# Side-chain replacements in a nanobody against a Roseburia MerR family regulator

The target is a MerR family transcriptional regulator from Roseburia, possibly a single domain of it. All structures and binding outcomes here are computed, and none has been measured.

Target: MTETPLFENRRYCEECHCLLPTSYEGTLCPRCLEQELFHQVKEYIQTNNATAYDVATHFHLPLSRIKEWIDDGMIEYKDIPGHKL

Starting nanobody: QVQLVESGGGMVQPGGSLRLSCAASGFTISYATMSWVRRAPGKGPEWVSTISAYGGRTNYADSVKGRFTISRDNAKNTLYLQMNSLKPEDTALYYCAAQDLVTKKTHWGQGTQVTVSS

Co-folded model of the target and the binder:
């Protein structure tokens, strides 16, 4: 099995423009990956009036991660089944 | 099973055009940042272009700006690269790459060969 080669050119995170390690295969740093996922989840909820269960199912995420976002106030509460007020 | 399959490569004369496609299966590209990466003979990988999962933001390496256009069709689960004004230095194996926003893993295709020569 061949190890991943180092990239020939310098690459920067597409969102925050931090320099990415030459062996990093992604195009977004871990922090910006999380922010992008959050944006997608918010848009999905708004567009589909999605419950926490719908989000978990659609994105293949554990409900506990969605609960964390709700508890932290990152997602505005909608009468979402499977989540305590 | 996650799979990326590139197509559309071939031999073309300098100044010509090609359109590459990358068909994804086993996941949706809607929640991935998608990139094109190329490897010329005897060289390591060179990043070419990225299109974001959100908002359709695109970015290009300086060497291809103005000549290449990345796009995606989420309904068809397919990534594209329109390559115009091709030069001999664009000769390479072109790979499709997907960085999944949920798993954070990067998946790679097997590549499609582009050869620019007279």
């Amino acid at each position: 099995m061949t190890e991943t080669p180092l990239f020939e050119n310098r690459r920067y995170c597409e969102e925050c423009h931090c320099l990415l390690p030459t062996s990093y295969e992604g195009t977004l740093c871990p922090r910006c990956l999380e922010q992008e996922l959050f944006h997608q989840v918010k848009e999905y909820i708004q567009t589909n009036n999605a419950t926490a269960y719908d989000v978990a199912t659609h994105f293949h995420l554990p409900l506990s991660r969605i609960k964390e976002w709700i508890d932290d106030g990152m997602i505005e509460y909608k009468d979402i089944p499977g989540h305590k007020l | 099973q996650v799979q990326l399959v590139e197509s559309g490569g071939g031999m073309v004369q300098p100044g010509g055009s090609l359109r590459l496609s990358c068909a994804a299966s086993g996941f949706t590209i809607s929640y991935a940042t998608m990139s094109w990466v190329r490897r010329a003979p005897g060289k390591g990988p060179e990043w070419v272009s990225t299109i974001s999962a959100y908002g359709g933001r695109t970015n290009y390496a300086d060497s291809v700006k103005g000549r290449f256009t990345i796009s995606r069709d989420n309904a068809k689960n397919t990534l594209y690269l329109q390559m115009n004004s091709l030069k001999p230095e664009d000769t390479a194996l072109y790979y499709c790459a997907a960085q999944d926003l949920v798993t954070k893993k990067t998946h790679w295709g097997q590549g499609t060969q582009v050869t620019v020569s007279s």

Numbering is sequential along each chain, not by an antibody scheme.

The binder's CDR3 sets L101 and V102 against a patch of target leucines (L33, L37, L61), while Q99 hydrogen-bonds to target Y24 and the backbone of T27 and L28. In CDR1, Y31 meets target Q40, H58 and F59. The CDR2 backbone bonds to the target helix bearing E36 and Q40, and binder R57 pairs with target E15. Framework residues G44, P45, W47 and W108 engage the target's N-terminal loop.

## 1. G55R/T106V

Computed for G55R/T106V: tighter binding than the starting design. CDR2 position 55 has no lasting target contact as either glycine or arginine. In CDR3, valine swaps threonine's hydroxyl for a methyl and still rests against target E25. Binder A53 gains a backbone hydrogen bond to target E36, while binder Q99 loses its bond to target L28. These contacts do not clearly explain the gain. Both replacements carry forward.

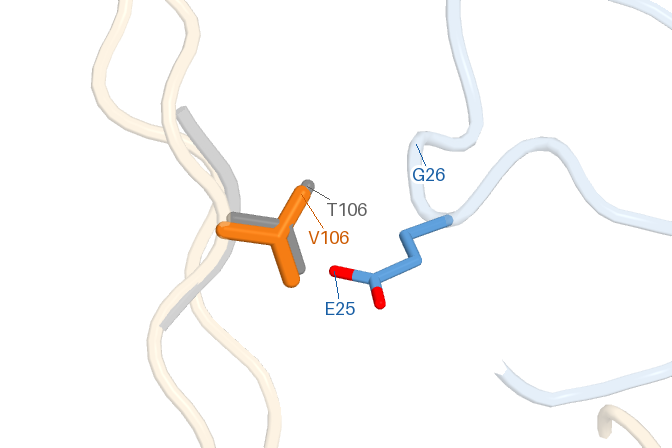
T106V beside target E25 and G26, with the old side chain gray, the new one orange and target residues blue. Only one of the repeated predictions is pictured each time, with dashes for its possible hydrogen bonds; the description keeps to bonds found in a majority of the models.

## 2. S35G/A53V

Predicted binding by S35G/A53V trails the best design so far by a wide margin. The candidate cannot be placed reliably on the target. Beforehand, CDR1's S35 grazes target T27, and CDR2's A53 bonds through its backbone to target E36 and Q40. Branched valine might crowd that helix, or glycine might loosen the binder.

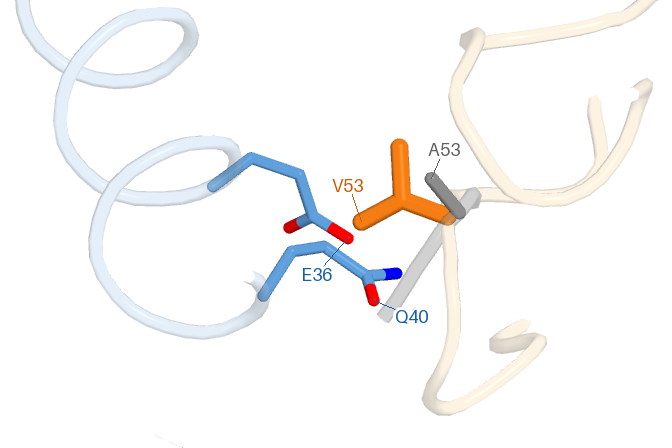
A53V laid onto the earlier design's pose, near target E36 and Q40.

## 3. Y31N

With the best design so far as the baseline, Y31N keeps predicted affinity about level. Tyrosine lies against target Q40, H58 and F59 and hydrogen-bonds to H58, whereas the smaller asparagine only brushes Q40 and F59. The aromatic ring appears dispensable despite its contacts, but the replacement is not kept.

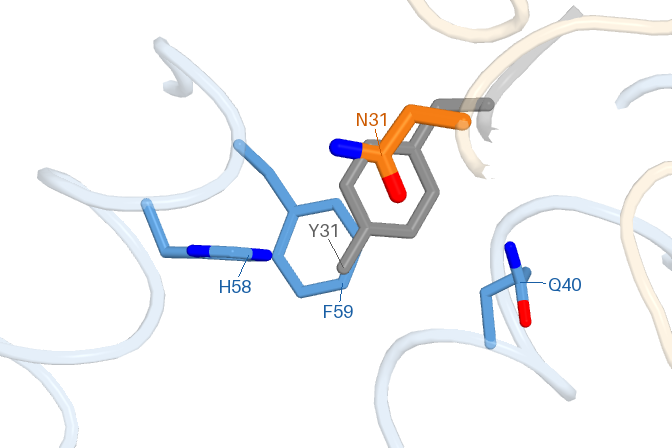
Y31N with target Q40, H58 and F59.

## 4. K104G/V106T

What K104G/V106T produces in the model is essentially unaltered binding. Glycine removes CDR3's salt bridge to target E34 and most of this position's contact with target L33. It also removes a positive charge near target R65, which now bonds to the backbone of binder V102, so losses and gains may cancel. Position 106 still meets target E25. Neither replacement is kept.

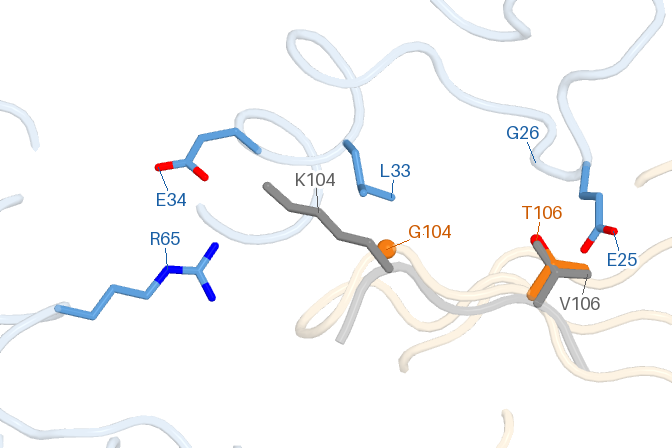
K104G/V106T with target E25, G26, L33, E34 and R65.

## 5. S52H/Q99N

The computed call on S52H/Q99N is strongly unfavorable. No dependable complex emerges. In the best design so far, CDR2's S52 skims target E36, and CDR3's Q99 bonds to target Y24 and the T27 backbone. Asparagine keeps the amide but is a carbon shorter and may not reach those partners, although histidine could also be responsible.

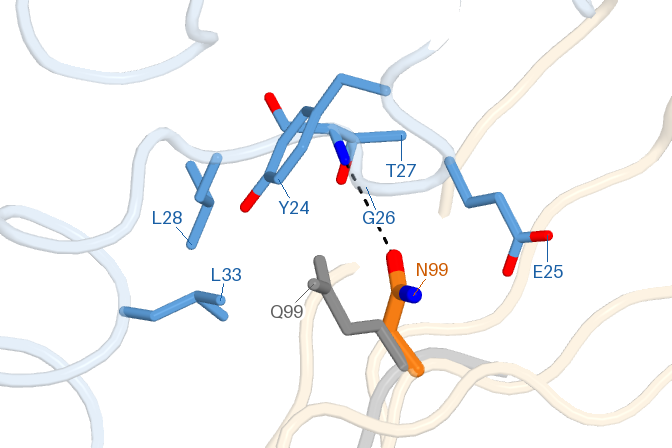
Q99N with target Y24 through L28, and L33.

## 6. T33N/Y54L

Computed for T33N/Y54L: much weaker binding. The binding geometry becomes uncertain. Previously, CDR1's T33 lightly touches target T27, L28 and L33, while CDR2's Y54 leans on target E36 and H39. A polar amide may be poorly suited beside those leucines, but its effect cannot be separated from losing the tyrosine ring.

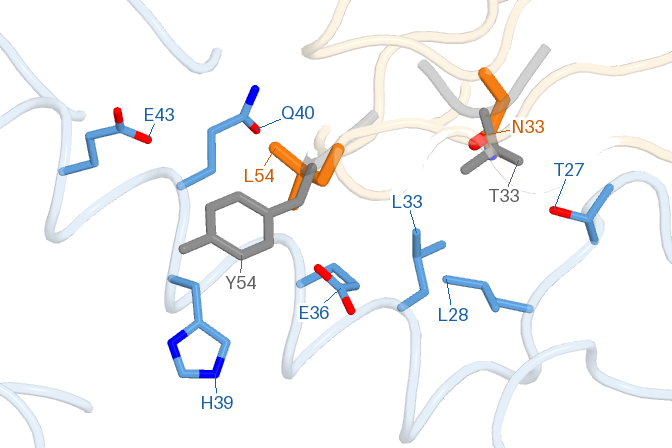
T33N/Y54L with target T27, L28, L33, E36, H39, Q40 and E43.

## 7. D100P/V106T

Modelled binding by D100P/V106T falls far behind the best design so far. There is no trustworthy structure to inspect. Binder D100 has only marginal contact with target L33, but it sits between Q99 and L101, where proline's rigid backbone could distort CDR3. V106T, next to target E25, is tolerated in candidate 4, which fits that reading without proving it.

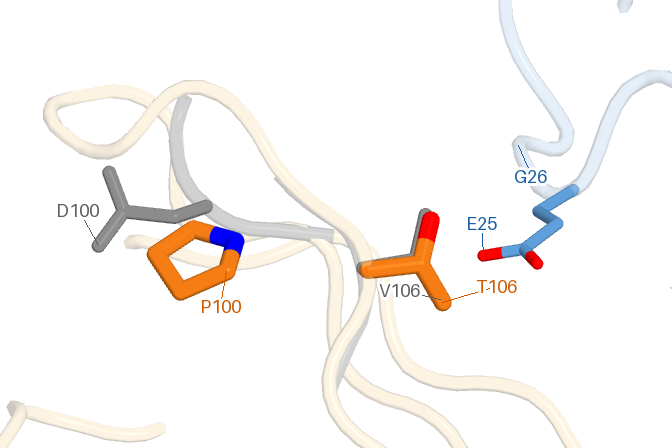
D100P/V106T laid onto the earlier design's pose, with target E25 and G26.

## 8. Y54L/R57H

Against the best design so far, Y54L/R57H holds expected affinity near baseline. Position 54 shifts from target E36 and H39 to Q40, and binder A53 loses its backbone bonds to that helix. Histidine gives up the salt bridge to target E15, but binder R55 now pairs with both E15 and E36. This neighboring arginine may compensate for the losses. The candidate is set aside.

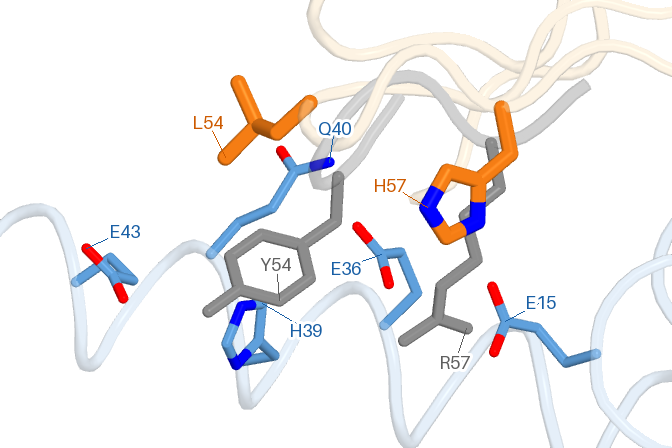
Y54L/R57H with target E15, E36, H39, Q40 and E43.

## 9. S52Y/Q99I

S52Y/Q99I produces far weaker predicted binding. The model finds no convincing arrangement. Isoleucine's side chain cannot make glutamine's hydrogen bonds to target Y24 and T27, and a tyrosine ring may fit poorly near target E36. As in candidate 5, either position could account for the loss.

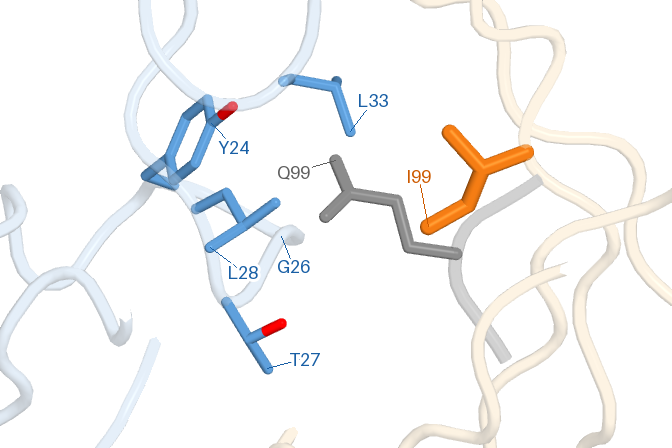
Q99I with target Y24, G26, T27, L28 and L33.

## 10. Y31N/V106T

For Y31N/V106T, the predicted effect on binding is neutral. Asparagine again makes only glancing contact with target Q40 and F59, and threonine takes valine's place against target E25. Read alongside candidate 3, this suggests little preference between these similarly sized side chains at position 106. The best design so far is unchanged.

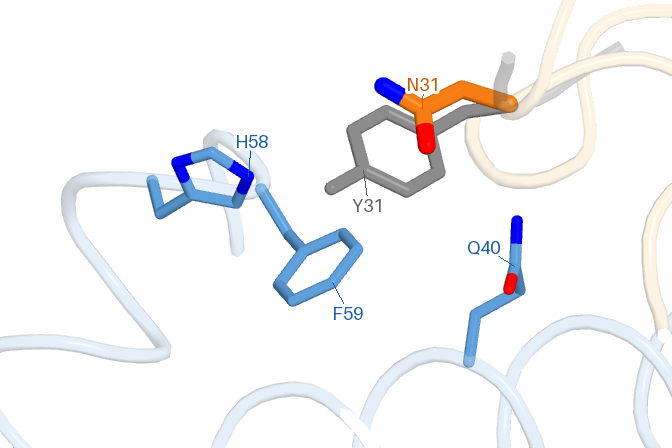
Y31N beside target Q40, H58 and F59.

## 11. Y31R/S52D

Computed for Y31R/S52D: a large loss of binding. The complex is too uncertain to read new contacts from. Aspartate would bring negative charge near target E36, and arginine would put a long, charged side chain where tyrosine meets target H58 and F59. Either could be disruptive.

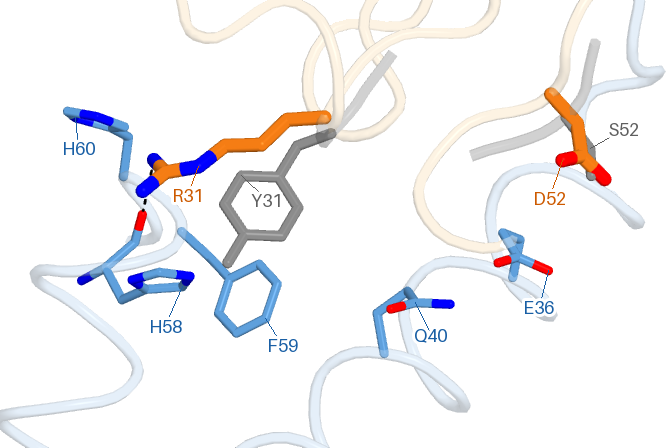
Y31R/S52D with target E36, Q40, H58, F59 and H60.

## 12. Q99Y

Predicted binding by Q99Y lags far behind the best design so far. This replacement alone leaves the nanobody without a reliable placement. Glutamine fits against target L33 while bonding to Y24 and the T27 backbone, and a bulky ring probably cannot reproduce that geometry. Candidates 5 and 9 are consistent with a need for both glutamine's length and its amide.

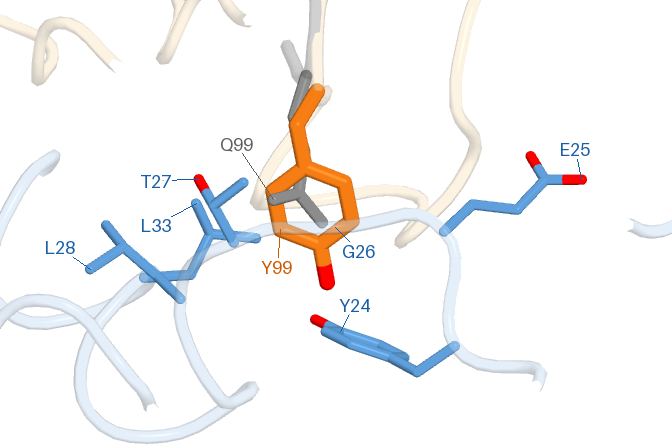
Q99Y laid onto the earlier design's pose, with target Y24 through L28, and L33.

## 13. T33V

Relative to the best design so far, T33V raises predicted affinity. Threonine only skirts target T27, L28 and L33, whereas valine settles against L28. Exchanging a hydroxyl for a methyl plausibly suits this nonpolar spot while adding little bulk. Elsewhere, binder T50 gains a hydrogen bond to target T27, and binder W47 shifts from target N9 and R11 to E14. T33V carries forward.

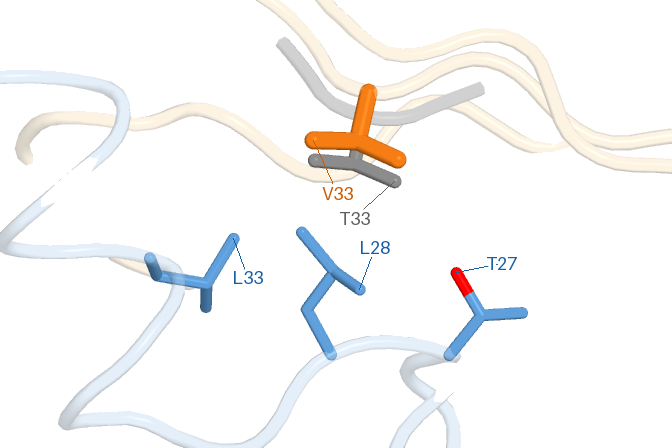
T33V with target T27, L28 and L33.

## 14. S35V/V106I

What S35V/V106I yields is much weaker modelled binding. Valine makes fuller contact with target T27 than serine does, and isoleucine stays against target E25, but binder W108 loses its hydrogen bond to E25. The larger side chains may crowd this target loop, though neither is tested alone. Added contact does not guarantee a better fit.

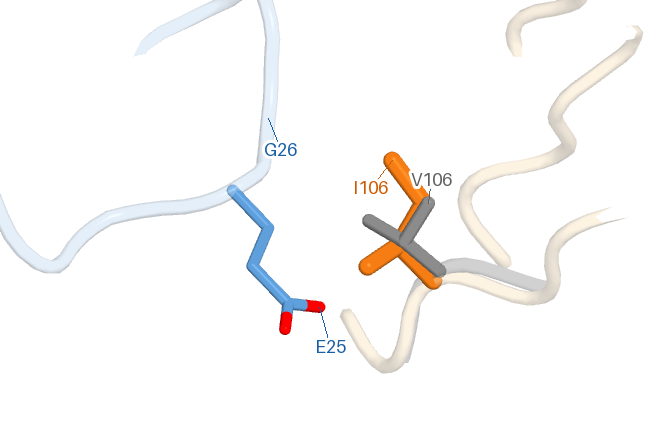
V106I with target E25 and G26.

## 15. Y31N/S52K

The computed verdict on Y31N/S52K is favorable. Where serine hardly reaches target E36, lysine forms a salt bridge with target E15, bonds to the E14 backbone and lies along L28. Its flexible stem and positive tip appear well matched to a leucine flanked by acidic residues. Binder N31 now hydrogen-bonds to target Q40 and H58 while touching F59, and binder R57 adds a salt bridge to target E36.

Y31N alone is neutral in candidate 3, which points toward lysine, but that comparison predates T33V and the replacements may cooperate. Both carry forward.

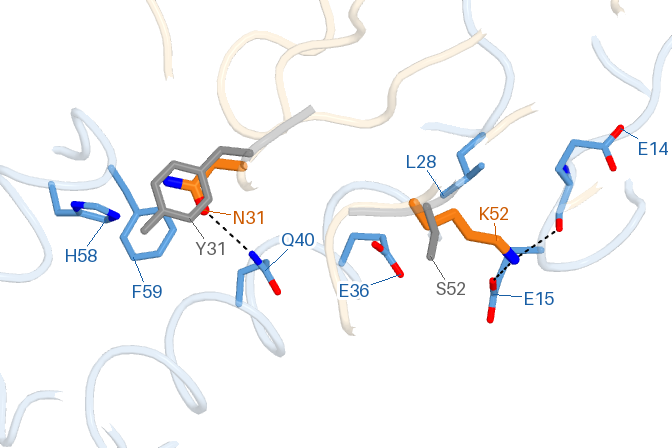
Y31N/S52K with target E14, E15, L28, E36, Q40, H58 and F59.

## 16. N31M/Y54L

Computed for N31M/Y54L: far weaker binding than the best design so far. Methionine touches target H58 and F59 but lacks asparagine's hydrogen bonds. Leucine moves from target H39 to Q40 and E43, and position 54 loses its backbone bonds to the helix. Binder K52 and A53 also lose hydrogen bonds, to target E14 and E36 respectively. Erosion of this polar network may explain the drop, but neither replacement is isolated, and Y54L is tolerated in candidate 8.

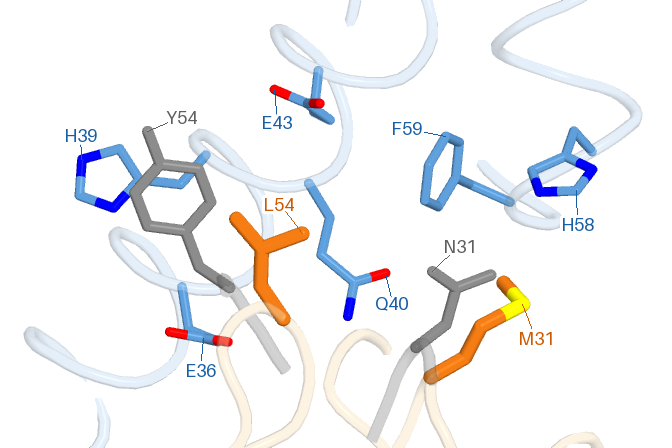
N31M/Y54L with target E36, H39, Q40, E43, H58 and F59.

## The final design and what this target wants

Candidate 15 is the overall best. It carries Y31N/T33V/S52K/G55R/T106V, has a confidently modelled interface and is predicted to bind far better than the start.

Final nanobody: QVQLVESGGGMVQPGGSLRLSCAASGFTISNAVMSWVRRAPGKGPEWVSTIKAYRGRTNYADSVKGRFTISRDNAKNTLYLQMNSLKPEDTALYYCAAQDLVTKKVHWGQGTQVTVSS

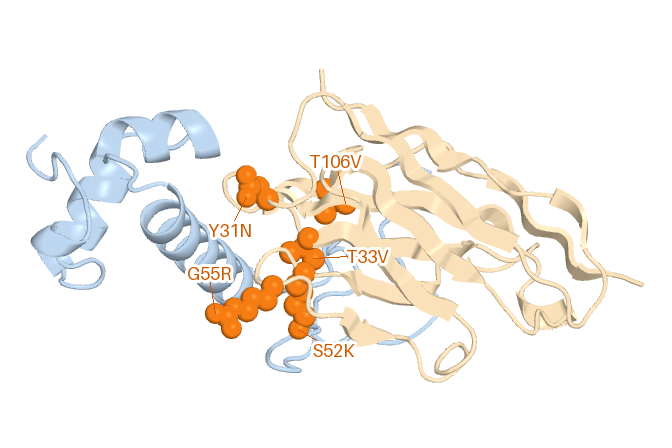
The whole final complex, with the target pale blue, the binder pale orange and side chains that differ from the start as orange spheres.

The predictions favor glutamine at binder position 99 to bond with target Y24 and T27, and a small nonpolar valine at 33 against target L28. They favor positive charge in CDR2 facing target E15 and E36, supplied here by K52 and R57. Position 31 accepts tyrosine or asparagine, both able to bond with target H58, and 106 accepts valine or threonine. Binder A53 and Y54 hold the target helix through backbone hydrogen bonds. Binder L101 and V102 on the leucine patch, and G44 and P45 on the N-terminal loop, also carry the interface, though alternatives are untested.

The predictions argue most directly against replacing Q99. More tentatively, because these changes come in pairs, they disfavor proline at 100, extra bulk at 35, 53 or 106, glycine at 35, asparagine at 33, an acidic or aromatic residue at 52, and arginine or methionine at 31.